An exposed leucine near the end of a helix marks the site considered here on a globin from Betaproteobacteria. The binder is a nanobody (VHH). Nothing is measured in a laboratory: the structures and the effect of each substitution are both computational predictions.

Target sequence: MSNIAQRLGREVIDTVSRQFYAQIRVHPRLAPIFAVVHDWPQHEAHISHFWWTVLGGDAYLDNQYNVARKHLDIGVTPALVDEWLALFEPVVRQHVVSPDADEWLRKARMIGQSIALMNTPLD

Starting nanobody: QLQLVESGGGLVQAGGSMRLSCAASGSISGDMIGWHRQAPGKQRELVAAISSRRTLYDDSVKGRFTISRDNTKNTVYLQMNSLKVEDTAVYYCARFNFDTLQYDYWGQGTQVTVSS

In silico complex, binder last:
Amino acid sequence: MSNIAQRLGREVIDTVSRQFYAQIRVHPRLAPIFAVVHDWPQHEAHISHFWWTVLGGDAYLDNQYNVARKHLDIGVTPALVDEWLALFEPVVRQHVVSPDADEWLRKARMIGQSIALMNTPLD
Amino acid sequence: QLQLVESGGGLVQAGGSMRLSCAASGSISGDMIGWHRQAPGKQRELVAAISSRRTLYDDSVKGRFTISRDNTKNTVYLQMNSLKVEDTAVYYCARFNFDTLQYDYWGQGTQVTVSS
């Protein structure tokens, strides 16, 4: 069976990534977290590549630009993940239909929760 | 190189219980380990994950499944209760890779079949 990346294609994933980060850049709580990003086209290209691989596609960029490290360095919390997903979901659903949209959002939630799990201080 | 081996699967009646084991070839005390499943014709999905002291669960299994670890045995467990036919899948364990934000070091999997 084909994977989501193959069904959607890189152009759809690029569009979702670009539109989402345009909203991030003006978001009152999320935008300050990304203040260190100086090359948005480069950042967005690596985010698109990340989602492509998450959705089953073969890697086409090297790992020079570490998307994972940027999220770990900013101290992602469960509350921040919820805000991030609330912004991401409408963008995905604008361009992707169910069931692929639902599965993409489920993967995004589990990844964000996994990142927050490692950043949460021990009690 | 880390290796993860799943065991404990089999046939179980709906409403029953089963415990899966994920045995690691070395220490996993600092790692995040996830249990995943793949039903026929579907993509592999994360079911539950455990770090040093915290757990997370997919909504479809919350309240029914419990993930735990025994670092002295380098083993992660998935206790599955109140099993449903839709839980039928091959179950895999894997380590979360913080460089890629994806899971790696997949085992061969263990089949869980829930009959009605």
């Amino acid at each position: 069976m084909s994977n989501i990346a193959q069904r959607l294609g890189r152009e759809v994933i690029d569009t979702v990534s670009r539109q989402f980060y345009a909203q991030i850049r003006v978001h009152p709580r999320l935008a300050p977290i990304f203040a260190v990003v100086h090359d948005w086209p480069q950042h967005e290209a690596h985010i698109s590549h990340f989602w492509w691989t998450v959705l089953g596609g073969d890697a086409y960029l090297d790992n020079q630009y570490n998307v994972a490290r940027k999220h770990l360095d900013i101290g992602v919390t469960p509350a921040l993940v919820d805000e991030w997903l609330a912004l991401f979901e409408p963008v995905v659903r604008q361009h992707v239909v169910s069931p692929d949209a639902d599965e993409w959002l489920r993967k995004a939630r589990m990844i964000g929760q996994s990142i927050a799990l490692m950043n949460t201080p021990l009690d | 190189q880390l290796q993860l081996v799943e065991s404990g699967g089999g046939l179980v009646q709906a409403g029953g219980s089963m415990r899966l084991s994920c045995a690691a070839s070395g220490s996993i005390s600092g790692d995040m380990i996830g249990w995943h499943r793949q039903a026929p014709g579907k993509q592999r999905e994360l079911v539950a994950a455990i770090s040093s002291r915290r757990t997370l669960y997919d909504d479809s299994v919350k309240g029914r499944f419990t993930i735990s670890r025994d670092n002295t045995k380098n083993t992660v467990y998935l206790q599955m209760n109140s099993l449903k036919v839709e839980d039928t899948a091959v179950y895999y364990c894997a380590r979360f890779n913080f460089d890629t934000l994806q899971y790696d070091y997949w085992g061969q999997g263990t089949q869980v079949t829930v009959s009605s």

Numbering is sequential along each chain and follows no antibody scheme. That leucine, target Leu117, initially meets binder Met32 in CDR1 and Ser51 and Arg54 in CDR2. CDR3 covers a hydrophobic patch that includes target Phe50, Ala68, Leu72 and Ile115, while the framework lies against target Arg106 and Met110. All substitutions are in the binder, and each round is compared with its parent, the best design so far.

In round 1, p.Arg54Gln with p.Asp99Glu moves predicted binding essentially nowhere, and the parent stays. Binder residue 54 gives up target Leu117 and a salt bridge to Asp123, keeping Thr120. In CDR3, the longer Glu99 gains a hydrogen bond to target Asn66 and a salt bridge to Arg69, so gains and losses may cancel.

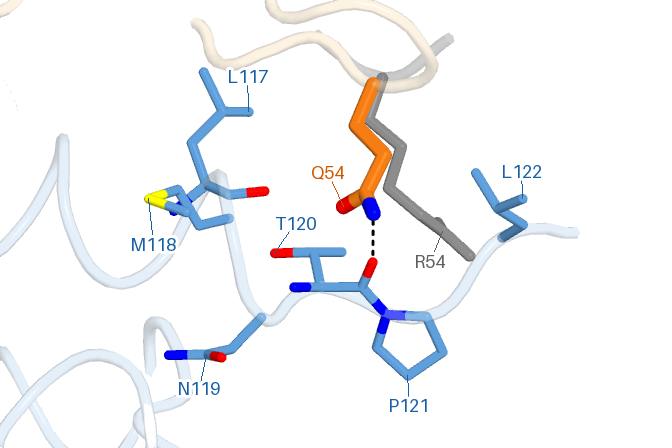
The p.Arg54Gln site beside target Leu117 to Leu122, with the old binder laid onto the new pose, the old side chain gray, the new one orange and target residues blue. Throughout, dashed lines are the polar contacts of just the one model drawn; the description keeps to bonds found in a majority of the models.

If p.Leu56Ser and p.Gln102Val go ahead in round 2, the parent remains the better predicted binder. Its Leu56 in CDR2 rests on target Met110 and Gln113, and its Gln102 in CDR3 hydrogen-bonds to target Thr53 and touches Val54. The variant cannot be placed reliably, but serine presumably offers too little nonpolar surface, and a valine side chain cannot hydrogen-bond.

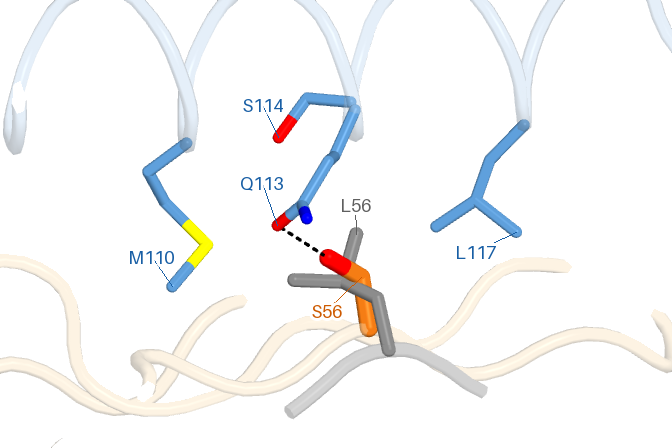
The p.Leu56Ser site with target Met110, Gln113, Ser114 and Leu117.

With p.Arg54Thr and p.Phe96Lys in round 3, the binder is expected to bind much less tightly. The parent's Phe96, in CDR3, lies against target Ser114. No dependable pose emerges, though replacing an interface ring with a charge is plausibly costly, and threonine cannot reproduce the salt bridge of binder Arg54.

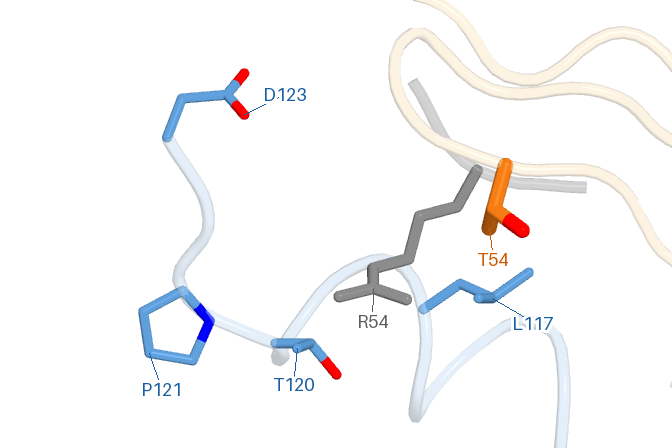
The p.Arg54Thr site with target Leu117, Thr120, Pro121 and Asp123.

Round 4 introduces p.Thr100Tyr, and the predicted direction of binding is downward. Thr100 in CDR3 only grazes target Phe50 and Ala68. A large ring may crowd this edge or reshape the loop, but the variant's placement is too uncertain for contacts to explain the loss.

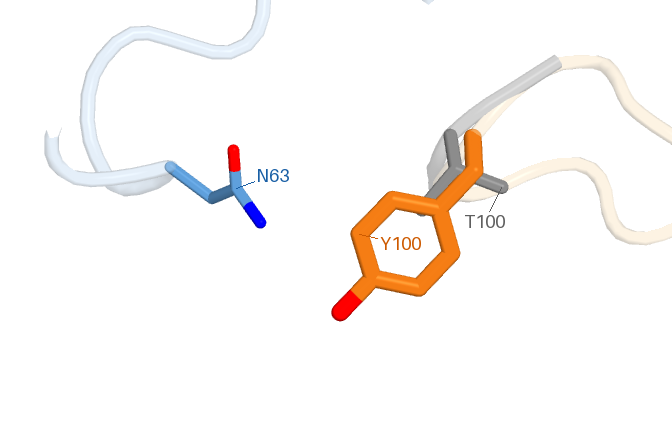
The p.Thr100Tyr site with target Asn63.

When p.Arg54Val and p.Leu56Ile are modeled in round 5, the complex is destabilized. In the parent, these CDR2 residues span the target from Met110 to Asp123. Both replacements branch close to the backbone, which may hinder their fit, and valine also removes a charge. Without a trustworthy pose, this remains conjecture.

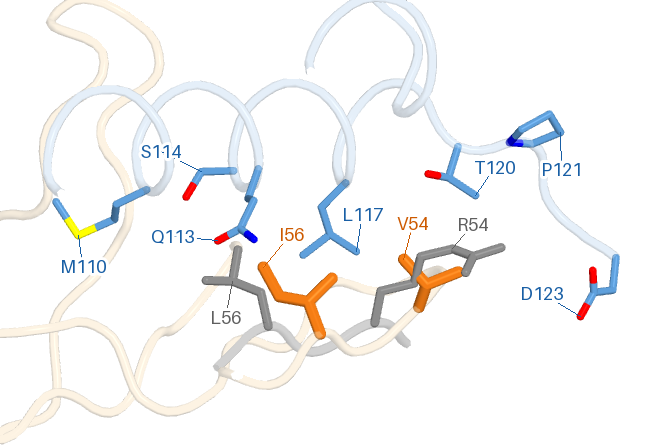
The p.Arg54Val and p.Leu56Ile sites with target Met110, Gln113, Leu117, Thr120 and Asp123.

In the p.Gln102Tyr variant of round 6, the binder's predicted hold on the target is far weaker, and its position is unresolved. Glutamine offers a slim, flexible amide to target Thr53 while lying against Val54. A rigid aromatic ring probably cannot occupy the same space, even though it carries a hydroxyl.

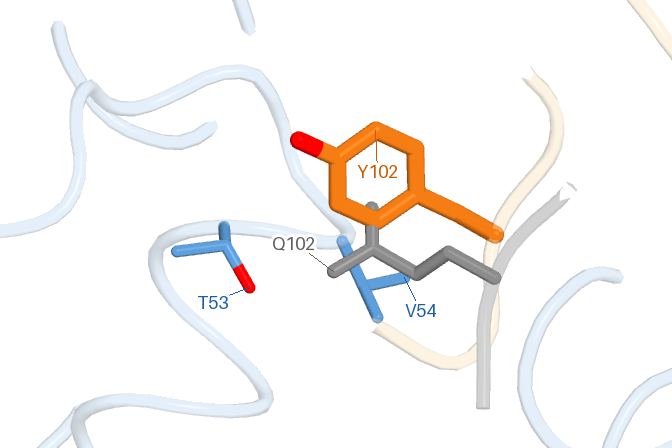
The p.Gln102Tyr site with target Thr53 and Val54.

In round 7, p.Arg54Trp with p.Thr55Gln pushes predicted binding sharply downward. The parent's Arg54 pairs with target Asp123, whereas its Thr55 only brushes target Leu117. Tryptophan trades charge for bulk, and glutamine might alter the shape of CDR2, but no reliable pose distinguishes these possibilities.

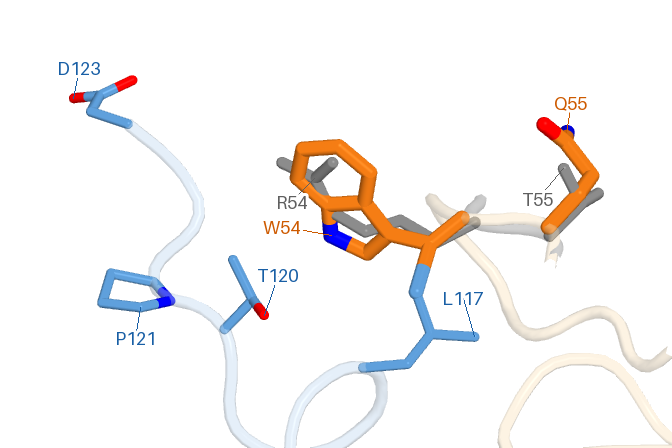
The p.Arg54Trp and p.Thr55Gln sites with target Leu117, Thr120, Pro121 and Asp123.

If p.Asp58Tyr and p.Leu101Ile are made in round 8, the parent is predicted to bind better than the variant. Binder Asp58 forms a salt bridge with target Arg106, and binder Leu101 nestles among target Phe50, Ala68 and Ile115. The new arrangement is uncertain, and either the lost charge or the shifted branch could be responsible.

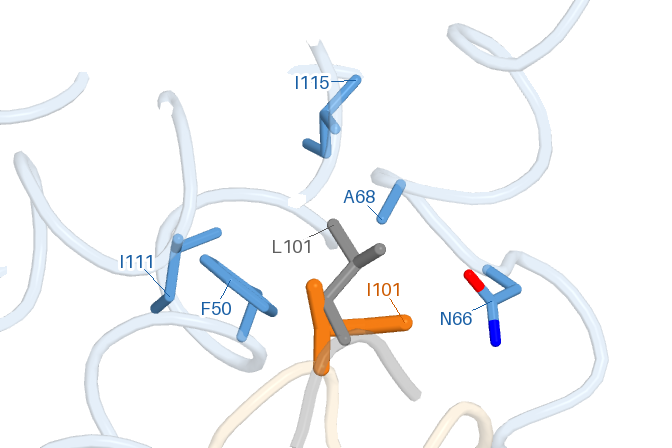
The p.Leu101Ile site with target Phe50, Asn66, Ala68, Ile111 and Ile115.

With p.Ser52Arg and p.Phe98Arg in round 9, the binder is expected to bind more tightly, and both are carried forward. Ser52 in CDR2 has no stable partner, whereas arginine reaches target Leu122 and forms a salt bridge with Asp123. In CDR3, Arg98 keeps the phenylalanine's contacts with target Leu72 and Met118, presumably through its aliphatic stem. Binder Phe96 also gains target Met118. Neither substitution can be credited alone.

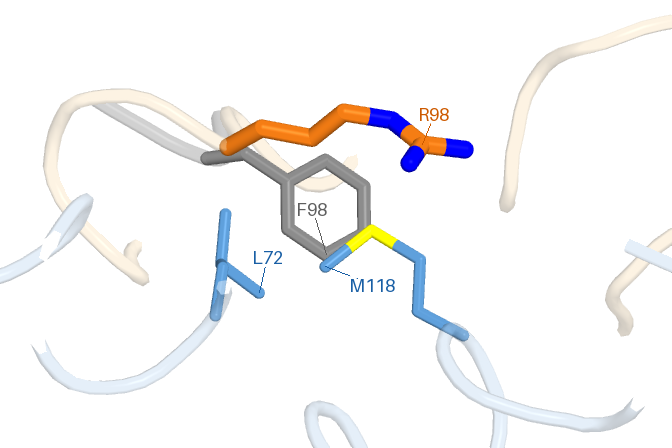
The p.Phe98Arg site with target Leu72 and Met118.

Round 10 combines p.Met32Leu with p.Leu56Met, and the predicted direction is upward, making this variant the parent. Binder Leu32 touches target Met118 as well as Ser114 and Leu117, restoring a contact that Met32 has by now lost. Binder Met56 keeps target Gln113 and Leu117 but releases Met110. The pair may fit the helix more closely, although their contributions are not separated.

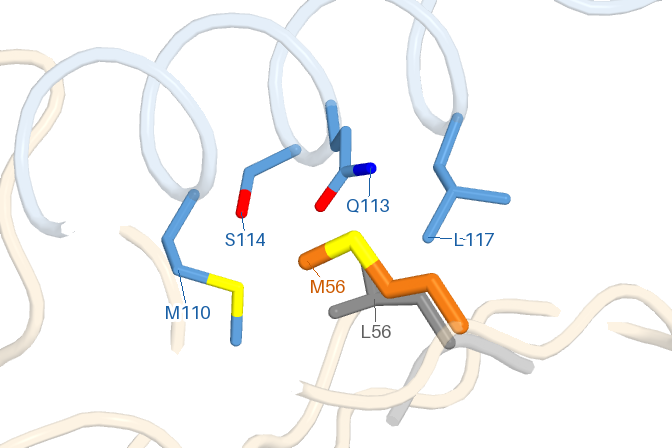
The p.Leu56Met site with target Met110, Gln113, Ser114 and Leu117.

When p.Leu32Phe and p.Asp58Lys are modeled in round 11, the complex is destabilized. Binder Phe32 retains only target Met118, and binder Leu46 shifts from target Met110 to Leu117, suggesting that the nanobody sits differently on the helix. Binder residue 58 has no persistent contact in either parent or variant, though its charge reversal could act indirectly.

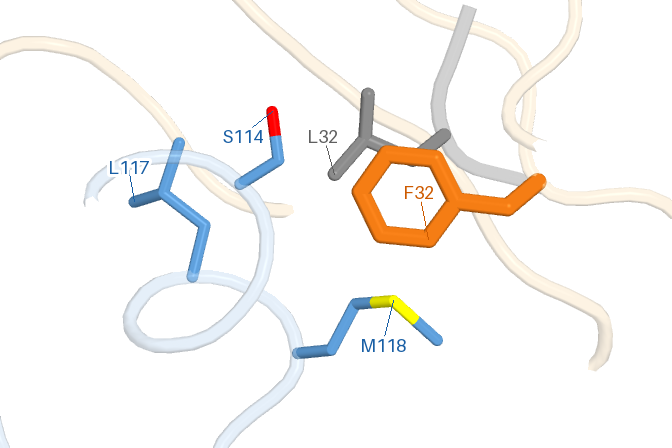
The p.Leu32Phe site with target Ser114, Leu117 and Met118.

In the p.Ser51Tyr variant of round 12, the binder's predicted hold is stronger, and the variant becomes the parent. Serine touches only target Leu117, while tyrosine extends over Met118 too. Covering these adjacent hydrophobic side chains with a ring is the likely benefit. A backbone hydrogen bond also appears between binder Arg44 and target Arg106.

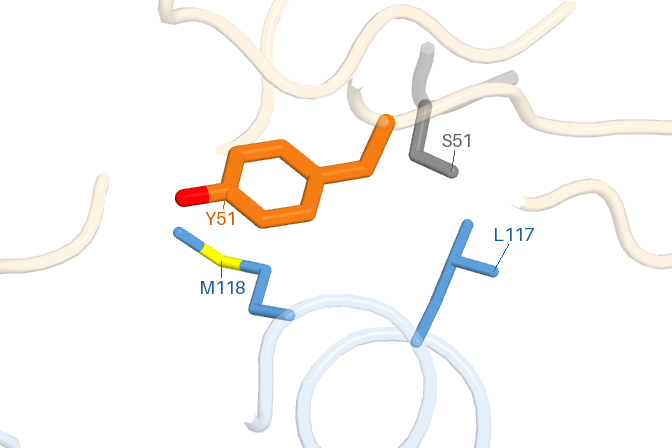
The p.Ser51Tyr site with target Leu117 and Met118.

In round 13, p.Leu32Val with p.Phe96Tyr pushes predicted binding downward. The binder's shorter Val32 loses target Ser114 and Leu117, while its Tyr96 preserves the ring's contacts with target Ser114 and Met118. The cost could come from reduced packing, a poorly accommodated hydroxyl, or both.

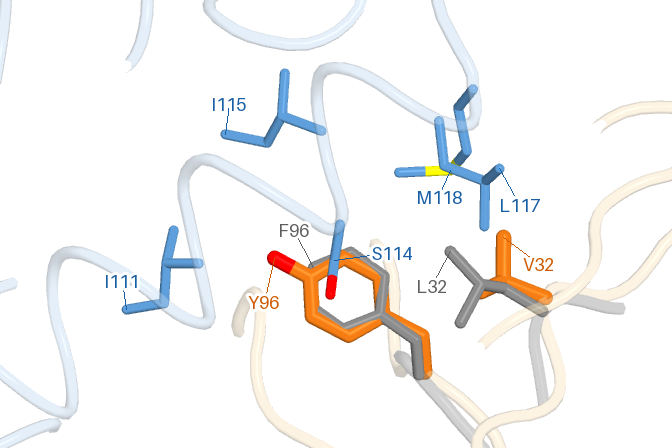
The p.Phe96Tyr and p.Leu32Val sites with target Ile111, Ser114, Ile115, Leu117 and Met118.

If p.Arg54Tyr and p.Leu101Ile go ahead in round 14, the parent remains by far the better predicted binder. Binder Tyr54 keeps target Leu117 and adds Thr120 and a hydrogen bond to the Pro121 backbone. Binder Ile101, however, loses target Phe50 and Ile111 and meets Arg69 instead, and binder Arg44 loses its hydrogen bond. Together with round 8, this suggests that isoleucine fits the hydrophobic patch poorly, although neither round tests it alone.

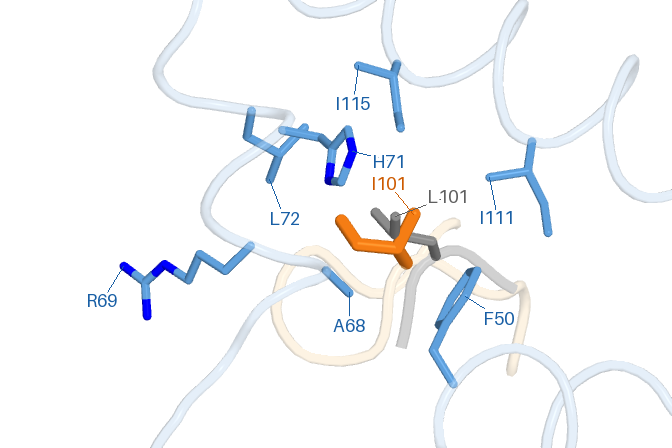
The p.Leu101Ile site with target Phe50, Ala68, Arg69, Leu72, Ile111 and Ile115.

With p.Leu32Ile and p.Asp99Gly in round 15, the binder is expected to bind about as tightly, and the parent is retained. Binder Ile32 touches only target Met118, and glycine removes the salt bridge that binder Asp99 now makes with target Arg69. New contacts, from binder Arg54 to target Met118 and binder Tyr103 to target Ser114, may compensate. The result cautions against blaming rounds 11 and 13 solely on contacts lost at binder position 32.

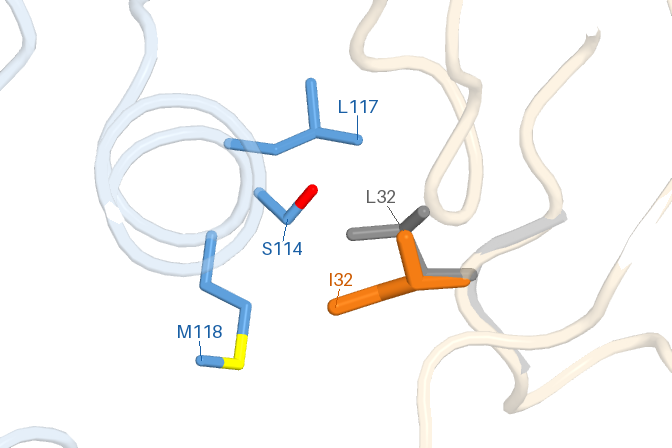
The p.Leu32Ile site with target Ser114, Leu117 and Met118.

Round 16 introduces p.Arg98Lys, and predicted binding shifts in neither direction, so arginine stays. Both side chains lie against target Leu72 and Met118, consistent with a contact that depends more on the hydrocarbon stem than on the particular charged tip.

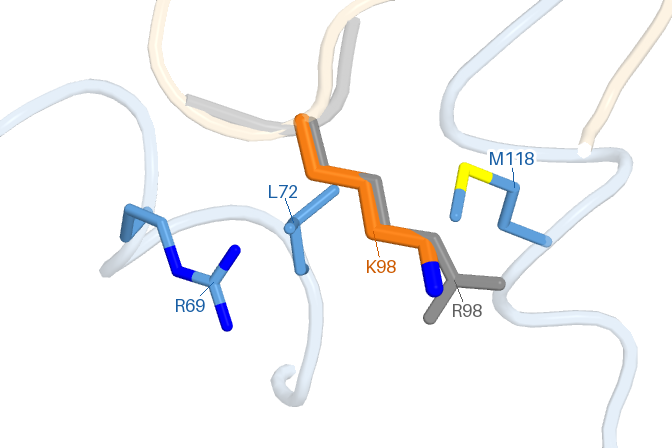
The p.Arg98Lys site with target Arg69, Leu72 and Met118.

When p.Phe96Leu is modeled in round 17, the complex is destabilized. Leucine still reaches target Ser114 and Met118, and binder Leu101 loses target Leu72, a change tolerated in round 15. The contacts therefore explain little, but a flat ring may fill this space better.

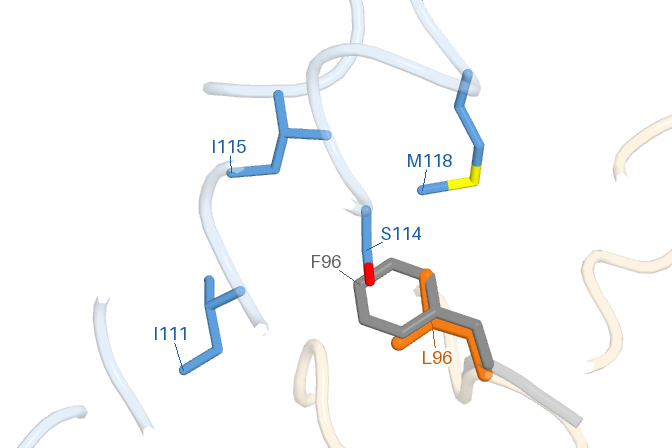
The p.Phe96Leu site with target Ile111, Ser114, Ile115 and Met118.

In the round 18 variant, carrying p.Arg54Ile and p.Asp99Trp, the predicted hold is essentially unchanged, and neither substitution is kept. Binder Ile54 adds target Thr120 and Leu122 to its contact with Leu117. Binder Trp99 forfeits the salt bridge and only skims target Asn66, while binder Arg98 and Leu101 release target Leu72. The extra CDR2 packing may offset the CDR3 losses.

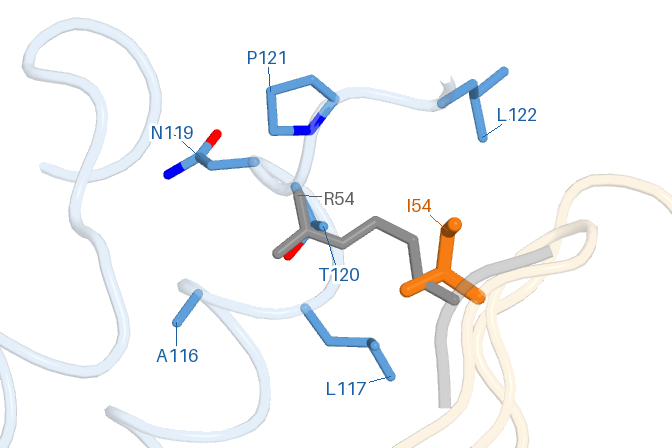
The p.Arg54Ile site with target Leu117, Thr120, Pro121 and Leu122.

The best design overall is the round 12 variant, which carries p.Met32Leu, p.Ser51Tyr, p.Ser52Arg, p.Leu56Met and p.Phe98Arg. It is predicted to bind far better than the starting nanobody, and its interface is modeled with confidence.

Final nanobody: QLQLVESGGGLVQAGGSMRLSCAASGSISGDLIGWHRQAPGKQRELVAAIYRRRTMYDDSVKGRFTISRDNTKNTVYLQMNSLKVEDTAVYYCARFNRDTLQYDYWGQGTQVTVSS

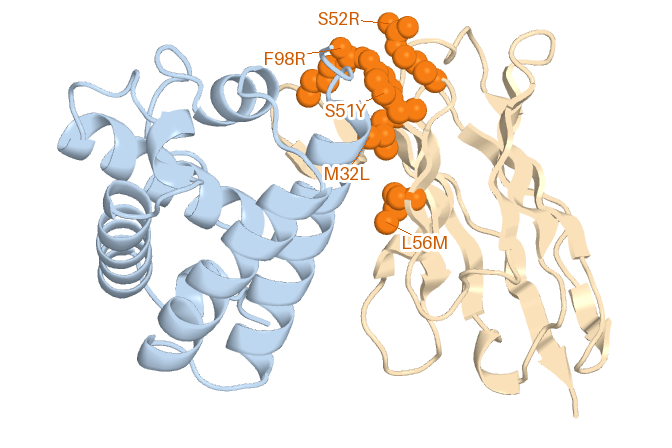
The whole final complex, with the target pale blue, the binder pale orange and side chains that differ from the start shown as orange spheres.

The predictions favor a binder that covers the target helix from Met110 to Met118 with well-fitted, largely nonpolar side chains. Single substitutions support tyrosine over serine at binder position 51 and phenylalanine over leucine at 96, while binder Leu32 and Met56 are favored as a pair. In CDR3, leucine at 101 appears to suit the patch around target Phe50, Ile111 and Ile115, and glutamine at 102 is preferred beside target Val54. Binder Tyr103 hydrogen-bonds to target Ser114, and framework Arg44 and Leu46 engage target Arg106 and Met110, although these binder positions are never varied.

The periphery appears more permissive. Binder position 98 accepts arginine or lysine, each with a long stem to lay against the target, and positions 54 and 99 can change together with little predicted effect. Individual salt bridges seem less important than fit: even that of binder Arg52 is absent from the final interface.

The predictions argue against tyrosine at binder positions 100 and, especially, 102. On the less direct evidence of paired substitutions, they also disfavor lysine or tyrosine at 96, isoleucine at 101, serine or isoleucine at 56, and phenylalanine or valine at 32.